# Mutating a minibinder against the DjlA N-terminal domain-containing protein

The target is the co-chaperone DjlA N-terminal domain-containing protein of Gammaproteobacteria.

Target sequence: MLALLRSLFREVMSGNNGSGAAETAAVQLATASLLCEVSRADNHYDAREEKAKIHLLNHLLEIDDAAARALLAQARHKSENAISLFDFTNKLRALEQAERFELIKAMWQVAYADGHLDPQEEAVIRQVADLIYLDHPEFIRAKLAVVQTA

Starting binder sequence: SEERERKLREIKRALRAFERAYAAVVLADDELRDPNDPEYEVEISAGGGELKFVLRARSKRLLLLIIGFFLLLRRRYPGIPIEMTIRRIKN

Computed backbone of the complex, before any changes:
Amino acid sequence: MLALLRSLFREVMSGNNGSGAAETAAVQLATASLLCEVSRADNHYDAREEKAKIHLLNHLLEIDDAAARALLAQARHKSENAISLFDFTNKLRALEQAERFELIKAMWQVAYADGHLDPQEEAVIRQVADLIYLDHPEFIRAKLAVVQTA
Amino acid sequence: SEERERKLREIKRALRAFERAYAAVVLADDELRDPNDPEYEVEISAGGGELKFVLRARSKRLLLLIIGFFLLLRRRYPGIPIEMTIRRIKN
């Protein structure tokens, strides 16, 4: 979360032509889209997962409920029409390891929103971690941070 | 053309379905994986780049699975250009 804010702040400070704002929006949309990919993995609507996504976007991106809901509506459309997870992870190349960890942790939080982990949701999270080059120990640490503190 | 657009939509759905199945296989493959195994990044593109699809393969078993899927796609859609690029990442 703090690392995402620092990245956003850095882009604003460096961009006087508006390109920083466009990259920020792309990162936000990609982040939200990946959360949707997790919740879609089991093919079931779950209100707890939907609430978790709103709260995580509030926290990760420091946006209010209305903005988070609008972003999720756009992200659901992107997720439904995406070719692959790479459509989204390709937008996240600038993330540092701490930011990648927080993203994977957020995905675990969505998956565990009902107190259970579905293998299909876990598989999606693993694949995203691979595509963003988050090491396996960190992938497991993020899982344990969510499962053991719930 | 309508026929080309329909085939591209079918390929897109096949790519998405394979990605989901592949993700599950990756979890099972983790139990067998040797840390010294070579790793690859594989891109499949269709329709002259209109559709791009990327997977990471952390074993030769996984790479062979992706190659098999690629060959099935090419066999099923001979009129649509489908290409694969494999990049070795490690070892």
């Amino acid at each position: 979360m703090l690392a995402l804010l620092r990245s956003l702040f850095r882009e604003v400070m460096s961009g006087n032509n508006g390109s920083g704002a466009a990259e920020t929006a792309a990162v936000q949309l990609a982040t939200a889209s990946l959360l949707c990919e997790v919740s879609r993995a089991d093919n079931h609507y779950d209100a707890r997962e939907e609430k978790a996504k709103i709260h995580l976007l509030n926290h990760l991106l420091e946006i209010d409920d209305a903005a988070a809901r609008a972003l999720l509506a756009q992200a659901r459309h992107k997720s439904e029409n995406a070719i692959s997870l790479f459509d989204f992870t390709n937008k996240l190349r600038a993330l540092e390891q701490a930011e990648r960890f927080e993203l994977i942790k957020a995905m675990w939080q969505v998956a565990y929103a009902d107190g259970h982990l579905d293998p299909q949701e876990e598989a999606v999270i693993r694949q995203v971690a691979d595509l963003i080059y988050l090491d396996h120990p960190e992938f497991i640490r993020a899982k344990l941070a969510v499962v053991q503190t719930a | 053309s309508e026929e080309r657009e329909r085939k591209l939509r079918e390929i897109k759905r096949a790519l998405r379905a394979f990605e989901r199945a592949y993700a599950a296989v990756v979890l099972a493959d983790d139990e067998l994986r040797d840390p010294n195994d070579p790793e690859y990044e594989v891109e499949i593109s269709a329709g002259g780049g209109e559709l791009k699809f990327v997977l990471r393969a952390r074993s030769k078993r996984l790479l062979l699975l992706i190659i098999g899927f690629f060959l099935l796609l090419r066999r099923r859609y001979p009129g649509i250009p489908i290409e694969m690029t494999i990049r070795r990442i490690k070892n």

All structures and outcomes here are computed predictions, not laboratory measurements.

## L27E

Leu27, in the binder's first helix, rests against the target's Glu122, Ala123 and Arg126. Given L27E, the mutant is expected to bind far less well than the incumbent, the best design so far. No reliable complex emerges. Glutamate probably removes nonpolar packing while bringing a negative charge near Glu122.

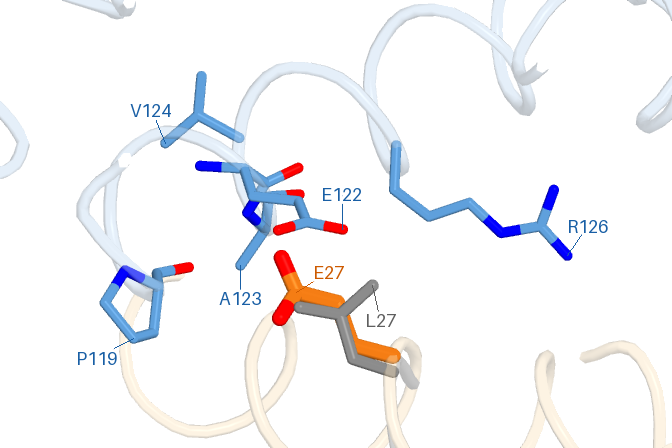
L27E, with the old side chain gray, the new one orange, and target residues including Glu122, Ala123 and Arg126 blue. Dashes in these pictures mark polar contacts in a single prediction; some don't hold up in repeat predictions, and the text doesn't count them.

## R16Y, D30E and I89E

Binder Arg16 forms a salt bridge with target Glu37 and hydrogen bonds to the backbone of Ser79 and Ala82. Binder Asp30 pairs with target Arg126, and Ile89, in the third strand, touches target Tyr133. Once R16Y, D30E and I89E are made, the predicted grip is much looser. The binder cannot be placed with confidence. Losing Arg16's network is a plausible cause, but the three effects cannot be separated.

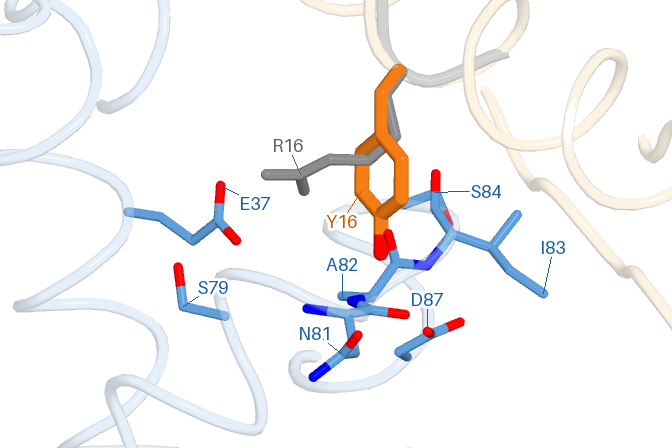
R16Y beside target Glu37, Ser79, Ala82 and Ile83.

## R20D

Arg20, on the binder's helix, lies near the like-charged target Arg40. The R20D mutant is one to drop, with far worse predicted binding. Although reversing the charge looks favorable on paper, the mutant has no dependable bound structure, so contacts cannot explain the loss.

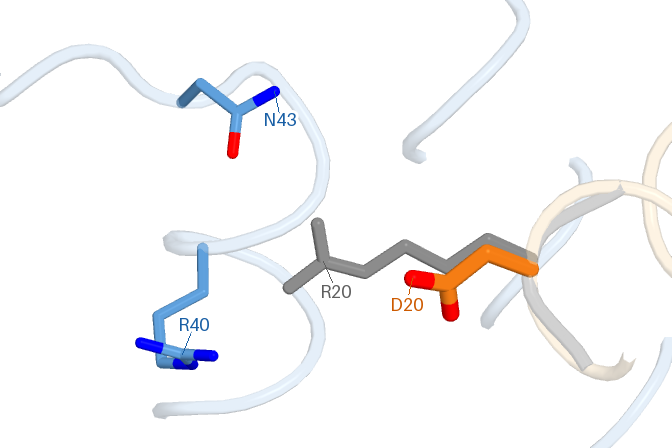
R20D near target Arg40 and Asn43.

## L27Q

L27Q puts a neutral, polar side chain where the binder's leucine meets target Glu122, Ala123 and Arg126. There is reason to expect much weaker binding. The placement is again uncertain. Since glutamine suffers as glutamate does, lost hydrophobic packing is a likelier explanation than charge alone.

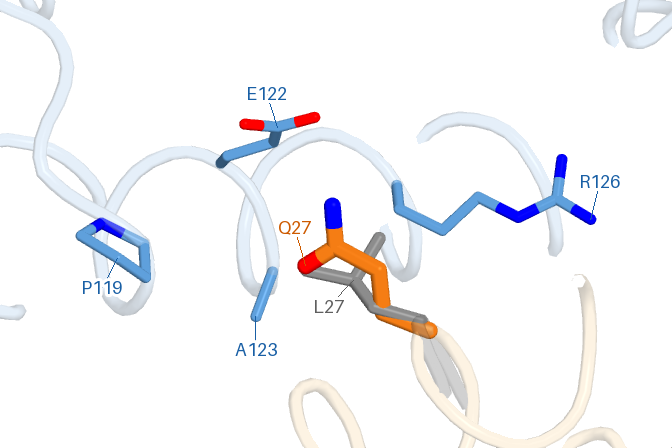
L27Q among target Pro119, Glu122, Ala123 and Arg126.

## K12Y

Lys12, early in the binder's helix, hydrogen bonds to the backbone of target Asn81 and leans on Ile83. Given K12Y, the mutant is expected to fall far short of the incumbent in binding. Its binding mode is unresolved. A rigid ring may be unable to reach the backbone as flexible lysine does.

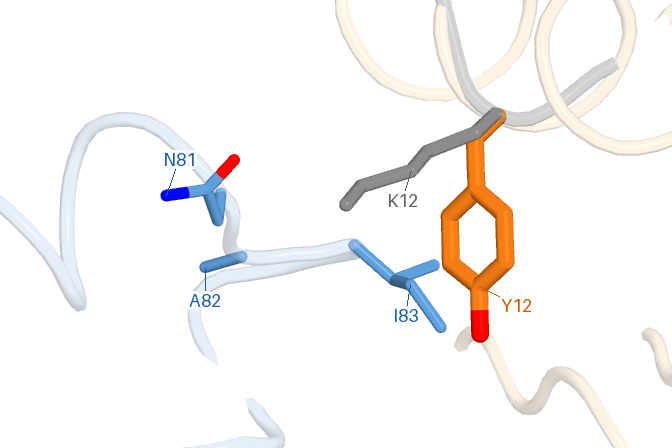
K12Y beside target Asn81, Ala82 and Ile83.

## L15F

Leu15, on the same helix, touches Ile83 in a target loop. Once L15F is made, the binder is predicted to grip more tightly, and this mutant becomes the incumbent. Phe15 keeps the same partner, so the contacts offer no clear explanation, though the ring may fit these surroundings better.

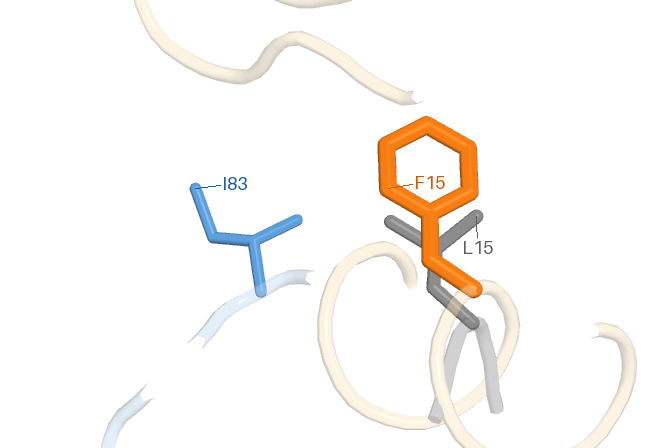
L15F against target Ile83.

## R20F

R20F removes the binder's positive charge near target Arg40. The predicted verdict on binding is no gain, no loss, and the incumbent stays. Phe20 lies against target Ala41 and Gln120, while binder Arg33 now approaches target Arg126. New packing may be offset by new repulsion.

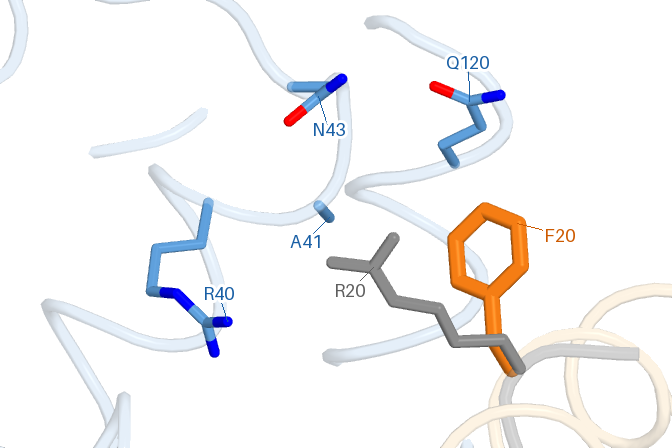
R20F among target Arg40, Ala41, Asn43 and Gln120.

## R16K and R58A

Binder Arg16 ties together target Glu37, Ser79 and Ala82. Arg58, in a binder loop, forms a salt bridge with target Asp130 and lies against Arg126. There is reason to expect that R16K with R58A makes binding much weaker. Lys16 retains only packing with target Ile83, and Ala58 has no lasting contact. Charge alone seems insufficient to preserve Arg16's bonds, although either mutation could drive the loss.

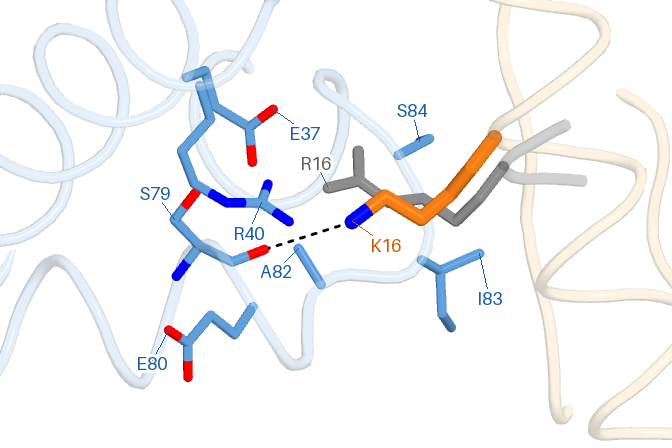
R16K near target Glu37, Ser79, Ala82 and Ile83.

## V54L

Val54, in the binder's second strand, sits against target Phe86. Given V54L, the mutant is expected to fall short of the incumbent in binding. Leu54 reaches target Leu131 as well as Phe86, so lost contact is not the explanation. Valine's branched shape may simply suit the strand better.

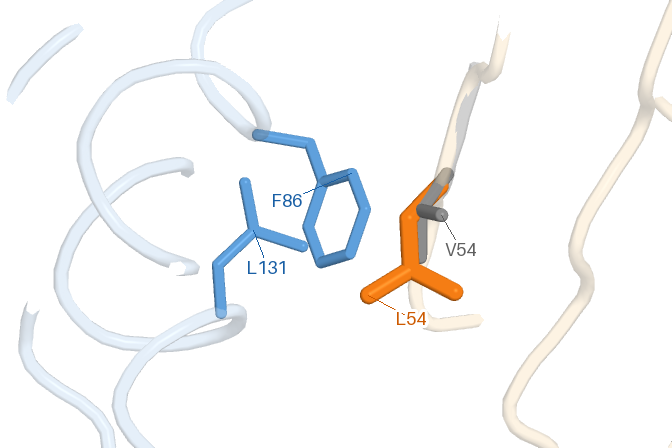
V54L against target Phe86 and Leu131.

## L27D

In the incumbent, Leu27 covers target Ala123 and Arg126. Once L27D is made, the binder is predicted to hold on far more loosely. No convincing complex results. Three polar replacements now agree, suggesting that this patch needs a hydrophobic partner.

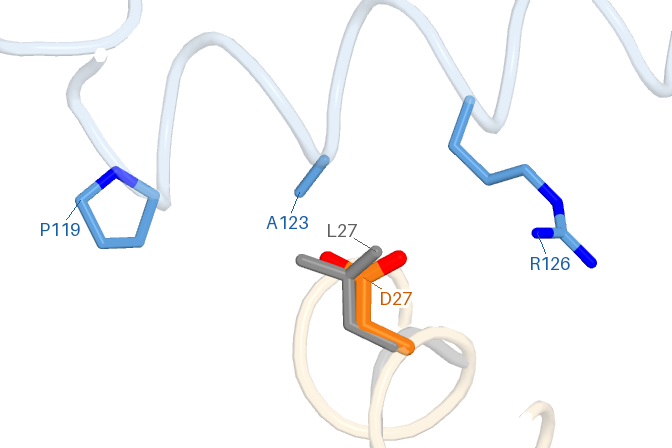
L27D beside target Pro119, Ala123 and Arg126.

## A24W, L55K and R58Y

The binder's helical Ala24 grazes target Ala123, its strand residue Leu55 grazes Gln127 and Leu131, and its Arg58 pairs with Asp130. The A24W, L55K and R58Y mutant is set aside, with worse predicted binding. Trp24 reaches target Pro119 and Gln120, while Lys55 and Tyr58 hydrogen bond to target Gln127 and Asp130, respectively. Tryptophan's bulk or a charge replacing leucine might outweigh these contacts, but no single mutation can be blamed.

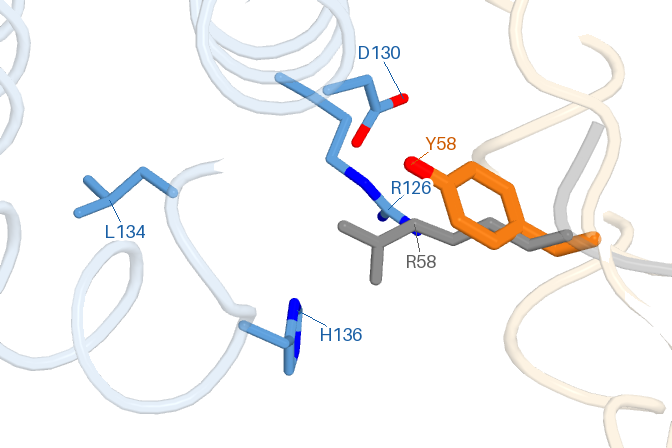
R58Y near target Arg126, Asp130, Leu134 and His136.

## F15V and L51I

Phe15 in the binder's helix and Leu51 in its second strand both touch target Ile83. There is reason to expect that F15V with L51I makes binding stronger, and both are carried forward. Each new side chain still meets Ile83, and binder Val54 gains target Leu131. However, binder Lys12 loses its hydrogen bond, and Arg16 and Phe53 lose some packing. The pair may let the binder settle differently, but the contacts leave the gain largely unexplained.

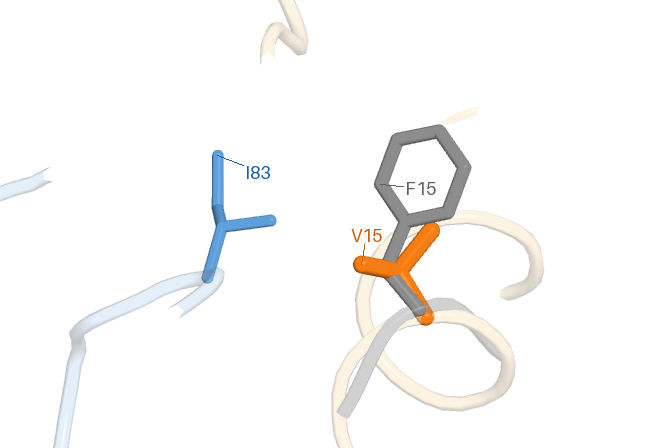
F15V against target Ile83.

## A24L

Binder Ala24 only just reaches target Ala123. Given A24L, the mutant is expected to surpass the incumbent in binding, and so replaces it. Leu24 nestles against target Pro119, Gln120 and Ala123, and binder Tyr22 now meets target Gln127. Leucine probably fills space that alanine leaves empty against this target helix.

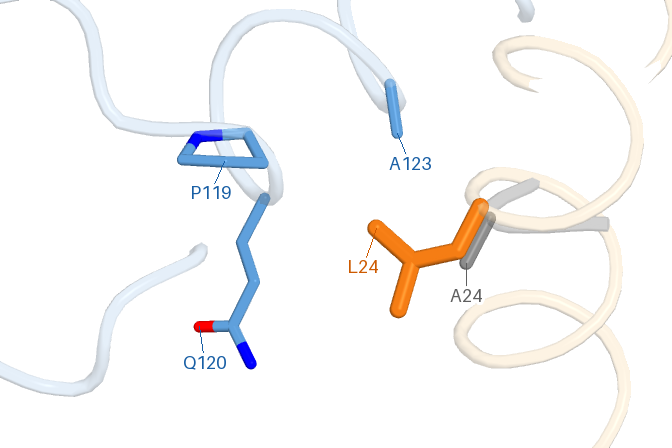
A24L among target Pro119, Gln120 and Ala123.

## E50F, I51Y and R58N

In the binder's second strand, Glu50 brushes target Ile83 and Ile51 rests on it. Binder Arg58 pairs with target Asp130 but lies near Arg126. Once E50F, I51Y and R58N are made, the predicted grip tightens, giving a new incumbent. Phe50 makes no persistent target contact, Tyr51 keeps Ile83, and Asn58 hydrogen bonds to Asp130. Binder Lys12 also regains its bond to target Asn81. Asparagine may help by holding Asp130 without repelling Arg126, though the credit belongs to the set.

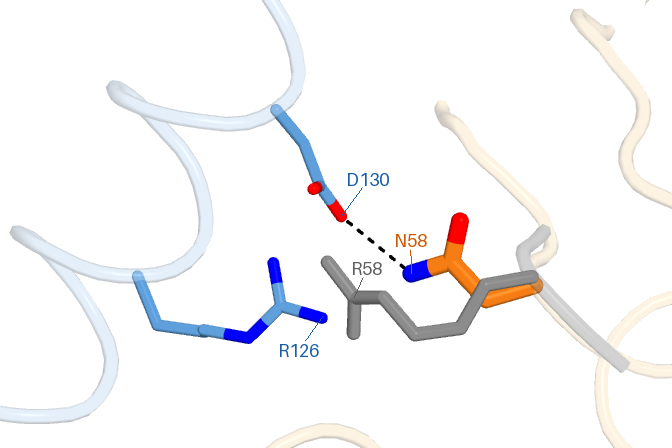
R58N beside target Arg126 and Asp130.

## R20L, L24Q and D30E

Along the binder's helix, Arg20 neighbors target Arg40, Leu24 covers target Pro119, Gln120 and Ala123, and Asp30 pairs with target Arg126. The R20L, L24Q and D30E mutant is one to discard, with far worse predicted binding. Glu30 keeps the salt bridge, but Leu20 finds no stable partner, Gln24 only skims its patch, and binder Tyr22 and Val26 lose their packing. Losing leucine at position 24 is a plausible cause, though it is not isolated here.

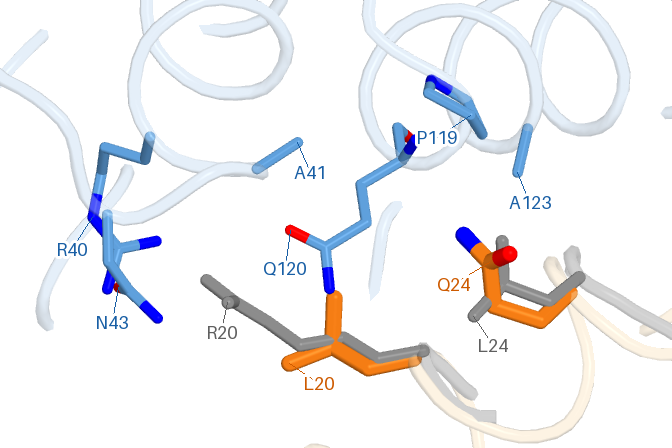
L24Q and R20L near target Arg40, Ala41, Pro119, Gln120 and Ala123.

## The resulting design

The best design is the E50F, I51Y and R58N mutant, which is predicted to bind far better than the start. Altogether it carries L15V, A24L, E50F, L51Y and R58N.

Final sequence: SEERERKLREIKRAVRAFERAYALVVLADDELRDPNDPEYEVEISAGGGFYKFVLRANSKRLLLLIIGFFLLLRRRYPGIPIEMTIRRIKN

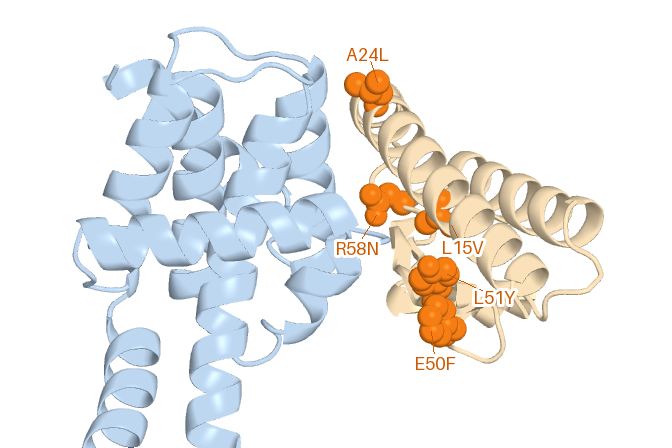
The final complex, with the target pale blue, the binder pale orange, and side chains that differ from the start as orange spheres.

## What this target wants from a binder

The predictions favor leucines at binder positions 24 and 27, covering the target helix from Pro119 to Arg126. They also favor nonpolar or aromatic side chains at positions 15 and 51 around target Ile83, with no simple rule for size, and valine over leucine at 54 against target Phe86.

The favored polar contacts surround this packing. Binder Lys12, Arg16 and Glu19 bond to the target backbone, while Arg16 and Asp30 form salt bridges with target Glu37 and Arg126. Binder Arg56 and Asn58 hold target Asp130, so position 58 need not be charged.

The predictions argue against polar residues at 27, tyrosine at 12 and aspartate at 20, where phenylalanine is tolerated. Replacing Arg16 or making position 24 polar also looks risky, although that evidence comes only from combined mutations.